The target was the bacterial small ribosomal subunit protein uS8: MMTDPISDMLARIRNAALARHDRAEMPHSHVKQHIAAVLKAEGFLDDVRVSEGEGRKTLTLVMRYGRDRASAIDGVRRISAPGRRVYVRFDRIPRVRSGMGISILSTSRGVMTDRQAREQRVGGELLCEVW

The starting antibody Fv, numbered sequentially along each chain, was: VH: QVQLVQSGAEVKKPGASVKVSCKGSGYKFEFHIIHWVRQAPGQRLEWIGEINPLDEVPYYNQKFKGRVTLTVDISASTAYMELSSLRSEDTAVYYCARIRPPWGSEADEDVWGQGTLVTVSS VL: DVVMTQSPLSLPVTPGEPASISCRSSQSLLDSNGNTMLNWYLQKPGQSPQLLIYGASNRASGVPDRFSGSGSGTDFTLKISRVEAEDVGVYYCMQLIQGPHTFGQGTKVEIK

Co-folded model of the target and the binder:
């Protein structure tokens, strides 16, 4: 059993970007789908797809590459973890790469970016950073 | 109304298993960690573990490792705690709870279930 | 595991008088973001625990202002300025800094 599915998701994203793969595939979950939707909306992914076969759901991330095949995703980092959760107030959410990246939070109002959390004045669990 | 409603009292024999349900209502269930806490007669509150509905990953107190399983059904807004290989010292009231973090908003306020008495007797 | 030690364990009080409960942790409850990971609970007879104080010093919604919390690091205090009959029960401190989360032994407050 996977002890941290978000860490696994981030590792698959990082590996796909390094290898210049078109896609990163992983077992579907609600949290992964929420994170992927944020990544797509922020321009880090081209598409997010969910498929089902043999009673199993798969989440597929369509990787985005720019000129010279540079990945839109430069790096990822897991922040909060089961057993040692990291929470932050909306006014204490750190900026990622001086604003060049994002952090993704789980809040009482949903999974969102650091900017969205500040605008809505909600704190939450700091899941990961992406730049 | 934000609430957590637990399943009813259980009487079990040693060696059996018990599964307690905890149904949330009045809030977005998937965005709040569910904690499980028990209290044996005359004893302090004892944390069993937690589960985040979003990632469905439990974290257990090592004391219960191997005997406790925490799960959720997001579509039913329900969390479950299963405790196996029951012993008489497992007789306790079992609570599910949403616990406010130190800086959380009113939307993160504590909610505790009413408790489920599990009695283990031969 | 983080050990939480409460004193006193039994506190008989006369209504209208103040009460003070101490909680000490075996390690600092201050996290890297400046949050103090300590909550105080009251468990009234026959009821589920109810939150009184979060983050060591903040009153939860609906909690009377006669309850106050203070302290930092490893030493924390819950004070009741004037005890009322409805305040009887067992008071617990709980640390949230790391798993497994732990409670103090409890302080039984009762009317004498």
């Amino acid at each position: 059993m996977m002890t941290d599915p978000i860490s696994d998701m981030l590792a698959r994203i990082r590996n796909a970007a390094l290898a210049r793969h078109d896609r990163a595939e992983m077992p579907h979950s609600h949290v992964k789908q929420h994170i992927a939707a944020v990544l797509k909306a922020e321009g880090f992914l081209d598409d997010v797809r969910v498929s089902e076969g043999e009673g199993r759901k798969t989440l597929t991330l369509v990787m985005r590459y720019g000129r010279d095949r540079a990945s839109a995703i430069d790096g990822v980092r897991r922040i909060s973890a089961p057993g040692r959760r990291v929470y932050v107030r909306f006014d204490r959410i750190p900026r990622v790469r001086s604003g060049m990246g994002i952090s993704i939070l789980s809040t009482s109002r949903g999974v969102m970016t650091d900017r969205q959390a500040r605008e809505q004045r909600v704190g939450g669990e700091l899941l990961c950073e992406v730049w | 109304q934000v609430q957590l409603v637990q399943s009813g009292a259980e009487v079990k024999k040693p060696g059996a298993s018990v599964k307690v349900s905890c149904k949330g209502s009045g809030y977005k269930f998937e965005f709040h960690i569910i904690h499980w806490v028990r209290q044996a007669p005359g004893q302090r509150l004892e944390w069993i573990g937690e589960i985040n509905p979003l990632d469905e990953v439990p974290y257990y107190n090592q004391k219960f490792k191997g005997r406790v399983t925490l799960t959720v059904d997001i579509s039913a807004s329900t969390a479950y705690m299963e405790l196996s290989s029951l012993r008489s010292e497992d007789t306790a009231v079992y609570y599910c709870a949403r616990i406010r973090p130190p800086w959380g908003s009113e939307a993160d306020e504590d909610v505790w279930g009413q408790g489920t008495l599990v009695t283990v007797s031969s | 595991d983080v050990v939480m030690t409460q004193s006193p364990l039994s506190l008989p009080v006369t209504p209208g008088e103040p009460a003070s409960i101490s909680c000490r942790s075996s390690q600092s409850l201050l996290d890297s973001n400046g949050n103090t990971m300590l909550n105080w609970y009251l468990q009234k007879p026959g009821q589920s625990p109810q939150l009184l104080i979060y983050g060591a010093s903040n009153r939860a919604s609906g909690v009377p202002d006669r309850f106050s919390g203070s302290g930092s690091g490893t030493d924390f205090t819950l004070k009741i300025s004037r005890v009322e009959a409805e305040d009887v029960g067992v008071y617990y401190c709980m640390q949230l800094i790391q798993g497994p989360h732990t409670f103090g032994q409890g302080t039984k407050v009762e009317i004498k």

Every structure I describe, and every gain, loss or tie, was computed rather than measured.

## Design 1: VH position 55

Predicted affinity for the VH D55F variant went up sharply. In CDR-H2, the aspartate had rested against the target's Val31; phenylalanine kept that contact and also reached the target's Ile6. These hydrophobic helix residues probably suited a nonpolar ring better than a charge. Other contacts shifted too, with VH His32 and Asp108 gaining hydrogen bonds to target Ser108. This became the baseline.

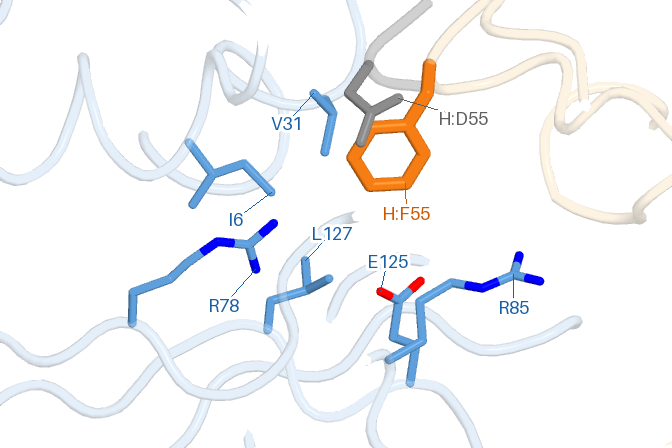
VH D55F is shown with the old side chain gray, the new one orange, and target residues including Ile6 and Val31 blue. These views use one predicted model apiece and draw its polar contacts as dashes; some don't hold up in repeat predictions, and the text doesn't count them.

## Design 2: VH position 32

Here's my read on VH H32N: probably a gain in predicted affinity. Like histidine, this CDR-H1 asparagine lay against target Ser108 and hydrogen-bonded to its backbone. Nearby, VH Lys28 picked up target Arg109 as VH Ala107 drew back. The contacts didn't clearly explain the gain, but the swap was carried forward.

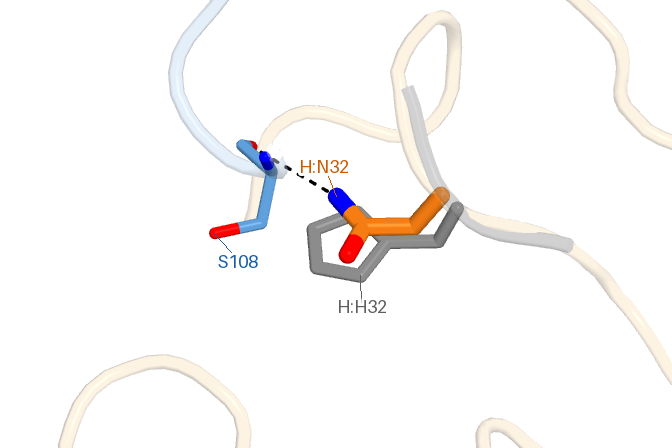
VH H32N is shown beside target Ser108.

## Design 3: CDR-H3 and CDR-L1

Applied to the baseline, VH R100K + VH A107D + VL N33M + VL M37W was predicted to benefit binding. VH Asp107 formed a salt bridge with target Arg109, which alanine had only grazed. VL Met33 traded asparagine's hydrogen bonds to target Tyr87 and Arg92 for nonpolar contact with the target's strand residues Val86 and Val88. VL Trp37 settled against target Tyr87, where methionine had made no lasting contact. VH position 100 had no steady partner before or after. I couldn't credit any one swap from this comparison; all four entered the baseline.

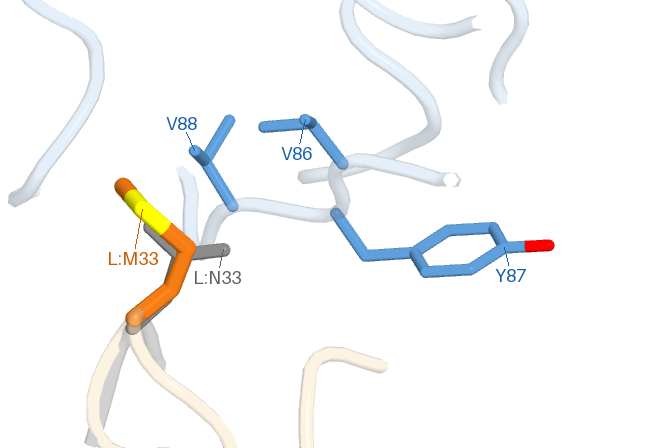
VL N33M is shown with target Val86, Tyr87 and Val88.

## Design 4: VH position 31

Predicted affinity for VH F31D fell steeply. The CDR-H1 phenylalanine had nestled against the target's helical His34 and its loop residues Ser108, Arg109 and Gly110. With aspartate, the binder couldn't be placed reliably, so lost ring packing was only my inference. The baseline stood.

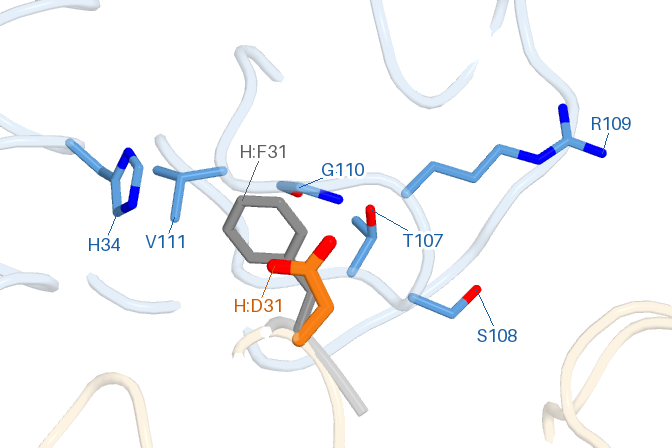
VH F31D appears with target His34 and the stretch from Thr107 to Val111.

## Design 5: VH position 55

My read on VH F55D was a large loss in predicted affinity. Aspartate still touched target Val31 but gave up target Ile6, and a new backbone hydrogen bond between VH Leu54 and target Val31 evidently didn't compensate. Again, this patch seemed to favor hydrophobic cover. VH Phe55 stayed.

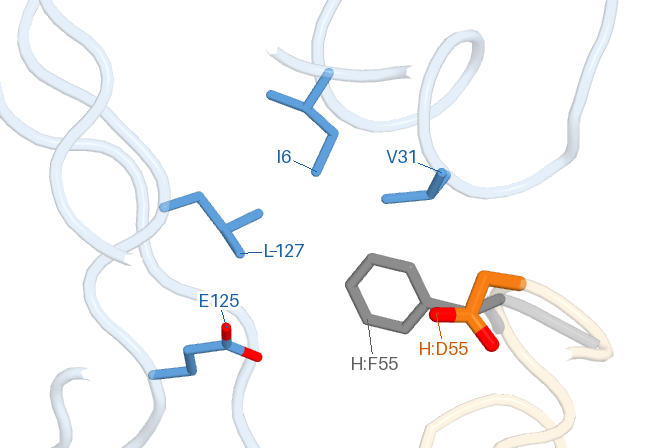
VH F55D appears with target Ile6, Val31, Glu125 and Leu127.

## Design 6: Across the VH loops

Together, VH F31K + VH F55Y + VH W103L + VH S105E were predicted to be highly detrimental to binding. Besides altering both phenylalanines we've met, this removed VH Trp103, which had lain across target Tyr87, Arg89, Gly123 and Gly124. VH Ser105 had merely brushed target Arg121 and Val122. No trustworthy arrangement of the complex emerged, so I couldn't apportion blame. None of these swaps was kept.

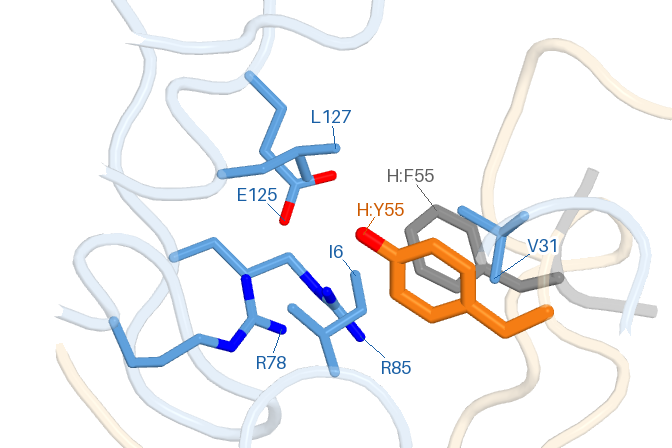
VH F55Y is drawn with target residues including Ile6 and Val31.

## Design 7: Lysine at VH 107

Predicted affinity for VH D107K stayed about the same. The salt bridge to target Arg109 disappeared, but lysine hydrogen-bonded to that arginine through its own backbone and leaned on it and on target Val122. Tolerance of a charge reversal suggested that the bridge was replaceable. The baseline kept aspartate.

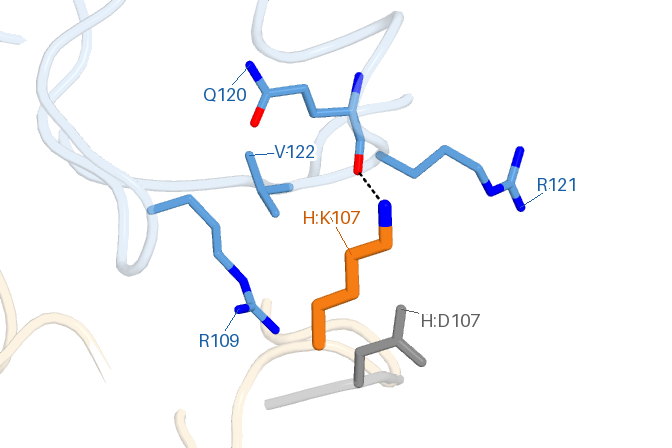
VH D107K is drawn with target Arg109, Gln120, Arg121 and Val122.

## Design 8: Isoleucine at VH 107

My read on VH D107I was probably no real difference in modelled binding. Isoleucine exchanged the salt bridge for packing against target Arg109 and Val122, perhaps an even trade. The baseline didn't change.

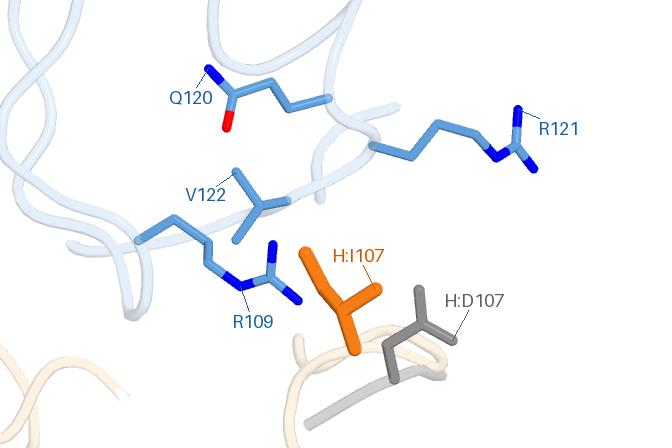
VH D107I is shown among target Arg109, Gln120, Arg121 and Val122.

## Design 9: Asparagine at VH 107

Applied to the baseline, VH D107N was predicted to be neutral for binding. Asparagine, similar in shape but uncharged, only skimmed target Arg109. Nothing replaced the salt bridge this time, which suggested it had been worth little. The swap wasn't adopted.

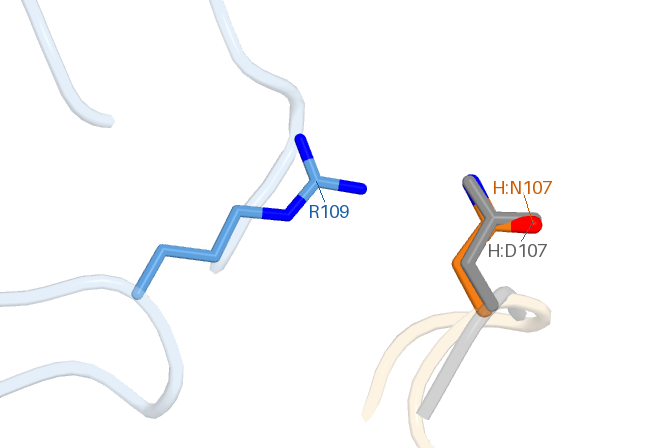
VH D107N appears beside target Arg109.

## Design 10: VL position 37

Predicted affinity for VL W37Y went down sharply. Tryptophan had pressed against target Tyr87, whereas tyrosine hardly reached it. Being aromatic apparently wasn't enough; the larger double ring probably supplied the necessary reach and surface. VL Trp37 remained.

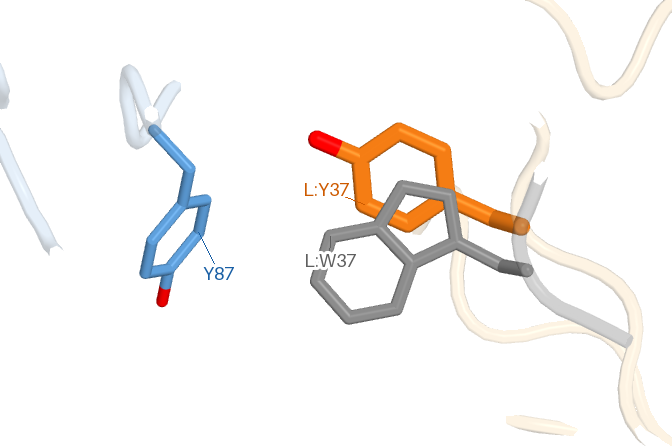
VL W37Y appears beside target Tyr87.

## Design 11: CDR-H2 and CDR-L1

I read VH N52M + VH F55D + VL M33N + VL W37Y as a large loss in computed affinity. VH Asp55 lost target Ile6, and VL Asn33 only brushed the strand that methionine had covered. VH Met52 grazed target Arg85 and Ser106, where asparagine had lacked a steady partner. VL Tyr37 did contact target Tyr87 here, and hydrogen-bonded to its backbone.

The whole binder shifted, gaining a salt bridge from VH Glu50 to target Arg85 but losing CDR-H1 hydrogen bonds to target His34 and Ser108. VH F55D and VL W37Y had each hurt alone, so both plausibly contributed. The baseline held.

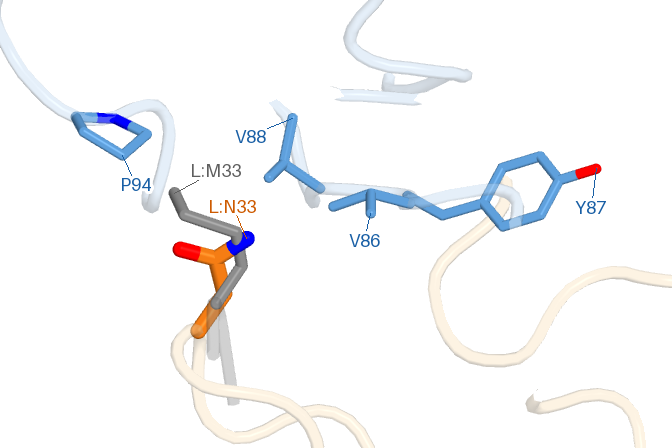
VL M33N is shown with target Val86, Tyr87, Val88 and Pro94, the old binder overlaid on the new pose.

## Design 12: VH position 32

On this binder, VH N32F was predicted to be detrimental to binding. Phenylalanine still touched target Ser108 but couldn't make asparagine's hydrogen bond to its backbone. VH Asp108 also lost its bond to that serine, and VH Lys28 left target Arg109. Since histidine had also trailed asparagine, I inferred a preference for a compact polar side chain. Asparagine stayed.

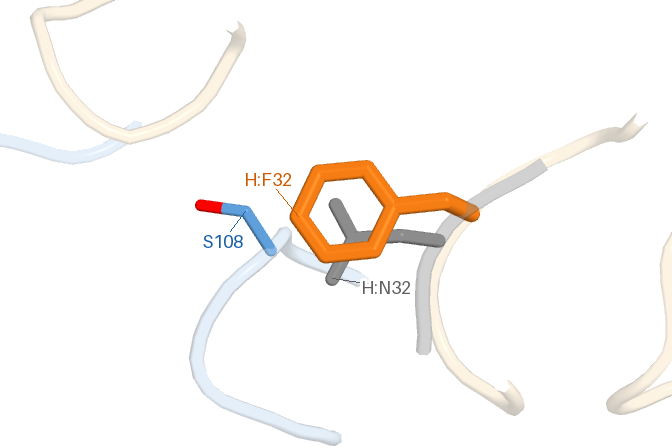
VH N32F is drawn next to target Ser108.

## Design 13: Tryptophan at VH 107

Predicted affinity for VH D107W was essentially unchanged. In place of the salt bridge, tryptophan lay against target Arg109 and Val122 and made hydrogen bonds with target Ser108 and Gln120. Meanwhile, target Arg109 lost contact with VH Phe31 and sat near the like charge of VH Lys28. The added contacts brought no clear net benefit, and the baseline stood.

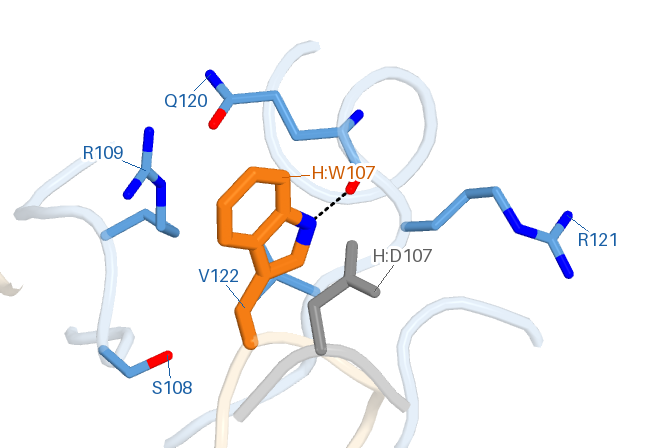
VH D107W is drawn with target Ser108, Arg109, Gln120, Arg121 and Val122.

## Design 14: The VH loops and CDR-L1

My read on VH N32H + VH F55T + VH W103G + VL M33N was a steep drop in expected affinity. VH His32 lacked the hydrogen bond to target Ser108, and VH Thr55 missed target Ile6. VH Gly103 and VL Asn33 kept only glancing contact around target Val88, where tryptophan and methionine had covered the strand. The binder shifted, again pairing VH Glu50 with target Arg85. Lost hydrophobic surface was a likely cause, though no swap was isolated, and none was retained.

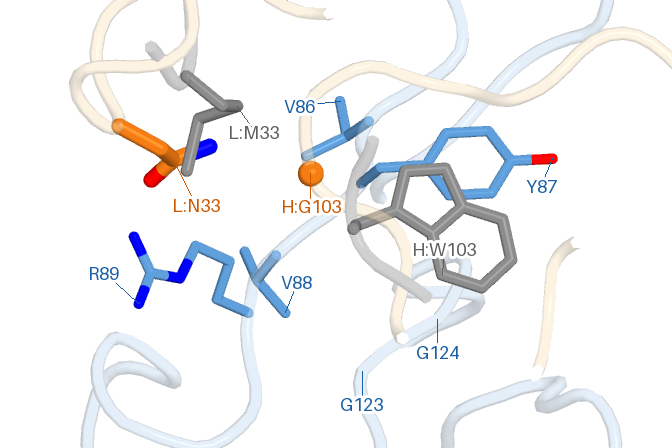
VH W103G and VL M33N appear with target Val86 through Arg89, Gly123 and Gly124.

## Design 15: VH position 31

Applied to the baseline, VH F31T was predicted to be very harmful to binding. Threonine hydrogen-bonded to the backbone of target Thr107 and still touched target Gly110, but surrendered the ring's contacts with target His34, Ser108 and Arg109. Like aspartate, it was probably too small and polar for this site. Phenylalanine stayed.

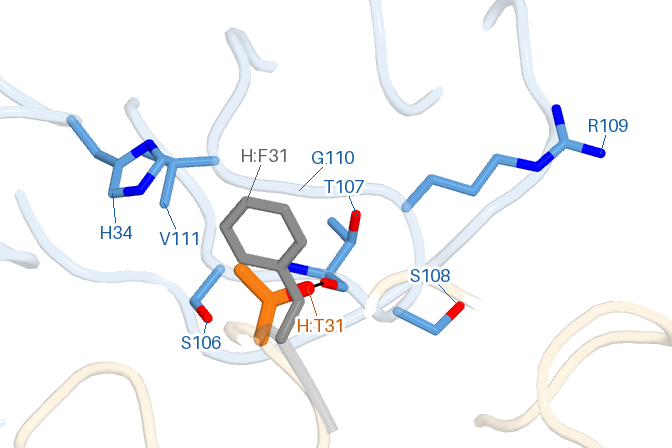
VH F31T is shown with target His34 and Ser106 through Val111.

## Design 16: VL position 34

Predicted affinity for VL G34R stayed about level. Glycine had scarcely met target Arg92. The new arginine hydrogen-bonded to it through its own backbone but also brought positive charges together, and those effects may have cancelled. The swap was left out.

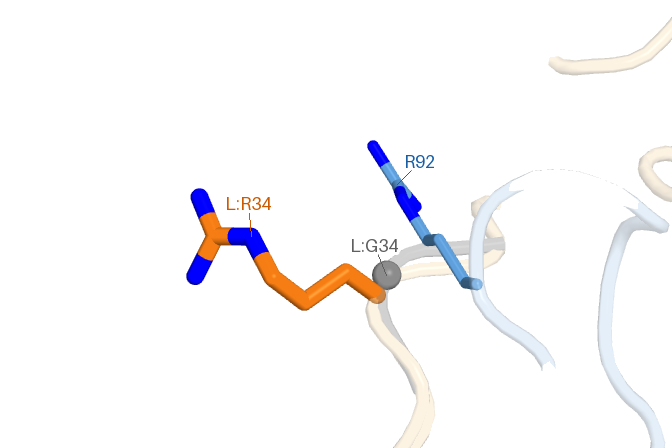
VL G34R is shown beside target Arg92.

## What the predictions favored

The best overall was design 3, predicted to bind far better than the start. It carried VH H32N + D55F + R100K + A107D and VL N33M + M37W.

Its sequence was: VH: QVQLVQSGAEVKKPGASVKVSCKGSGYKFEFNIIHWVRQAPGQRLEWIGEINPLFEVPYYNQKFKGRVTLTVDISASTAYMELSSLRSEDTAVYYCARIKPPWGSEDDEDVWGQGTLVTVSS VL: DVVMTQSPLSLPVTPGEPASISCRSSQSLLDSMGNTWLNWYLQKPGQSPQLLIYGASNRASGVPDRFSGSGSGTDFTLKISRVEAEDVGVYYCMQLIQGPHTFGQGTKVEIK

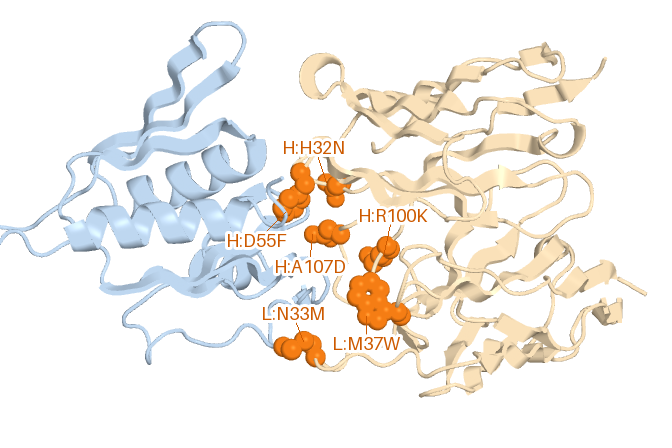
The whole complex shows the target in pale blue, the binder in pale orange, and side chains that differ from the start as orange spheres.

So what did uS8 want from a binder? Most clearly, the predictions favored large aromatic side chains: VH Phe31 between target His34 and the Ser108 loop, VH Phe55 over target Ile6 and Val31, and VL Trp37 against target Tyr87. They also favored a compact hydrogen-bonding residue, asparagine, at VH 32. VH Trp103 and VL Met33 gave hydrophobic cover around the target's Tyr87 strand, though they were only ever changed alongside other swaps.

VH 107 accepted charged, polar and bulky side chains alike, and VL 34 tolerated arginine. What the predictions argued against was a small polar residue at VH 31, aspartate at VH 55, phenylalanine at VH 32, and even the seemingly conservative step from tryptophan to tyrosine at VL 37.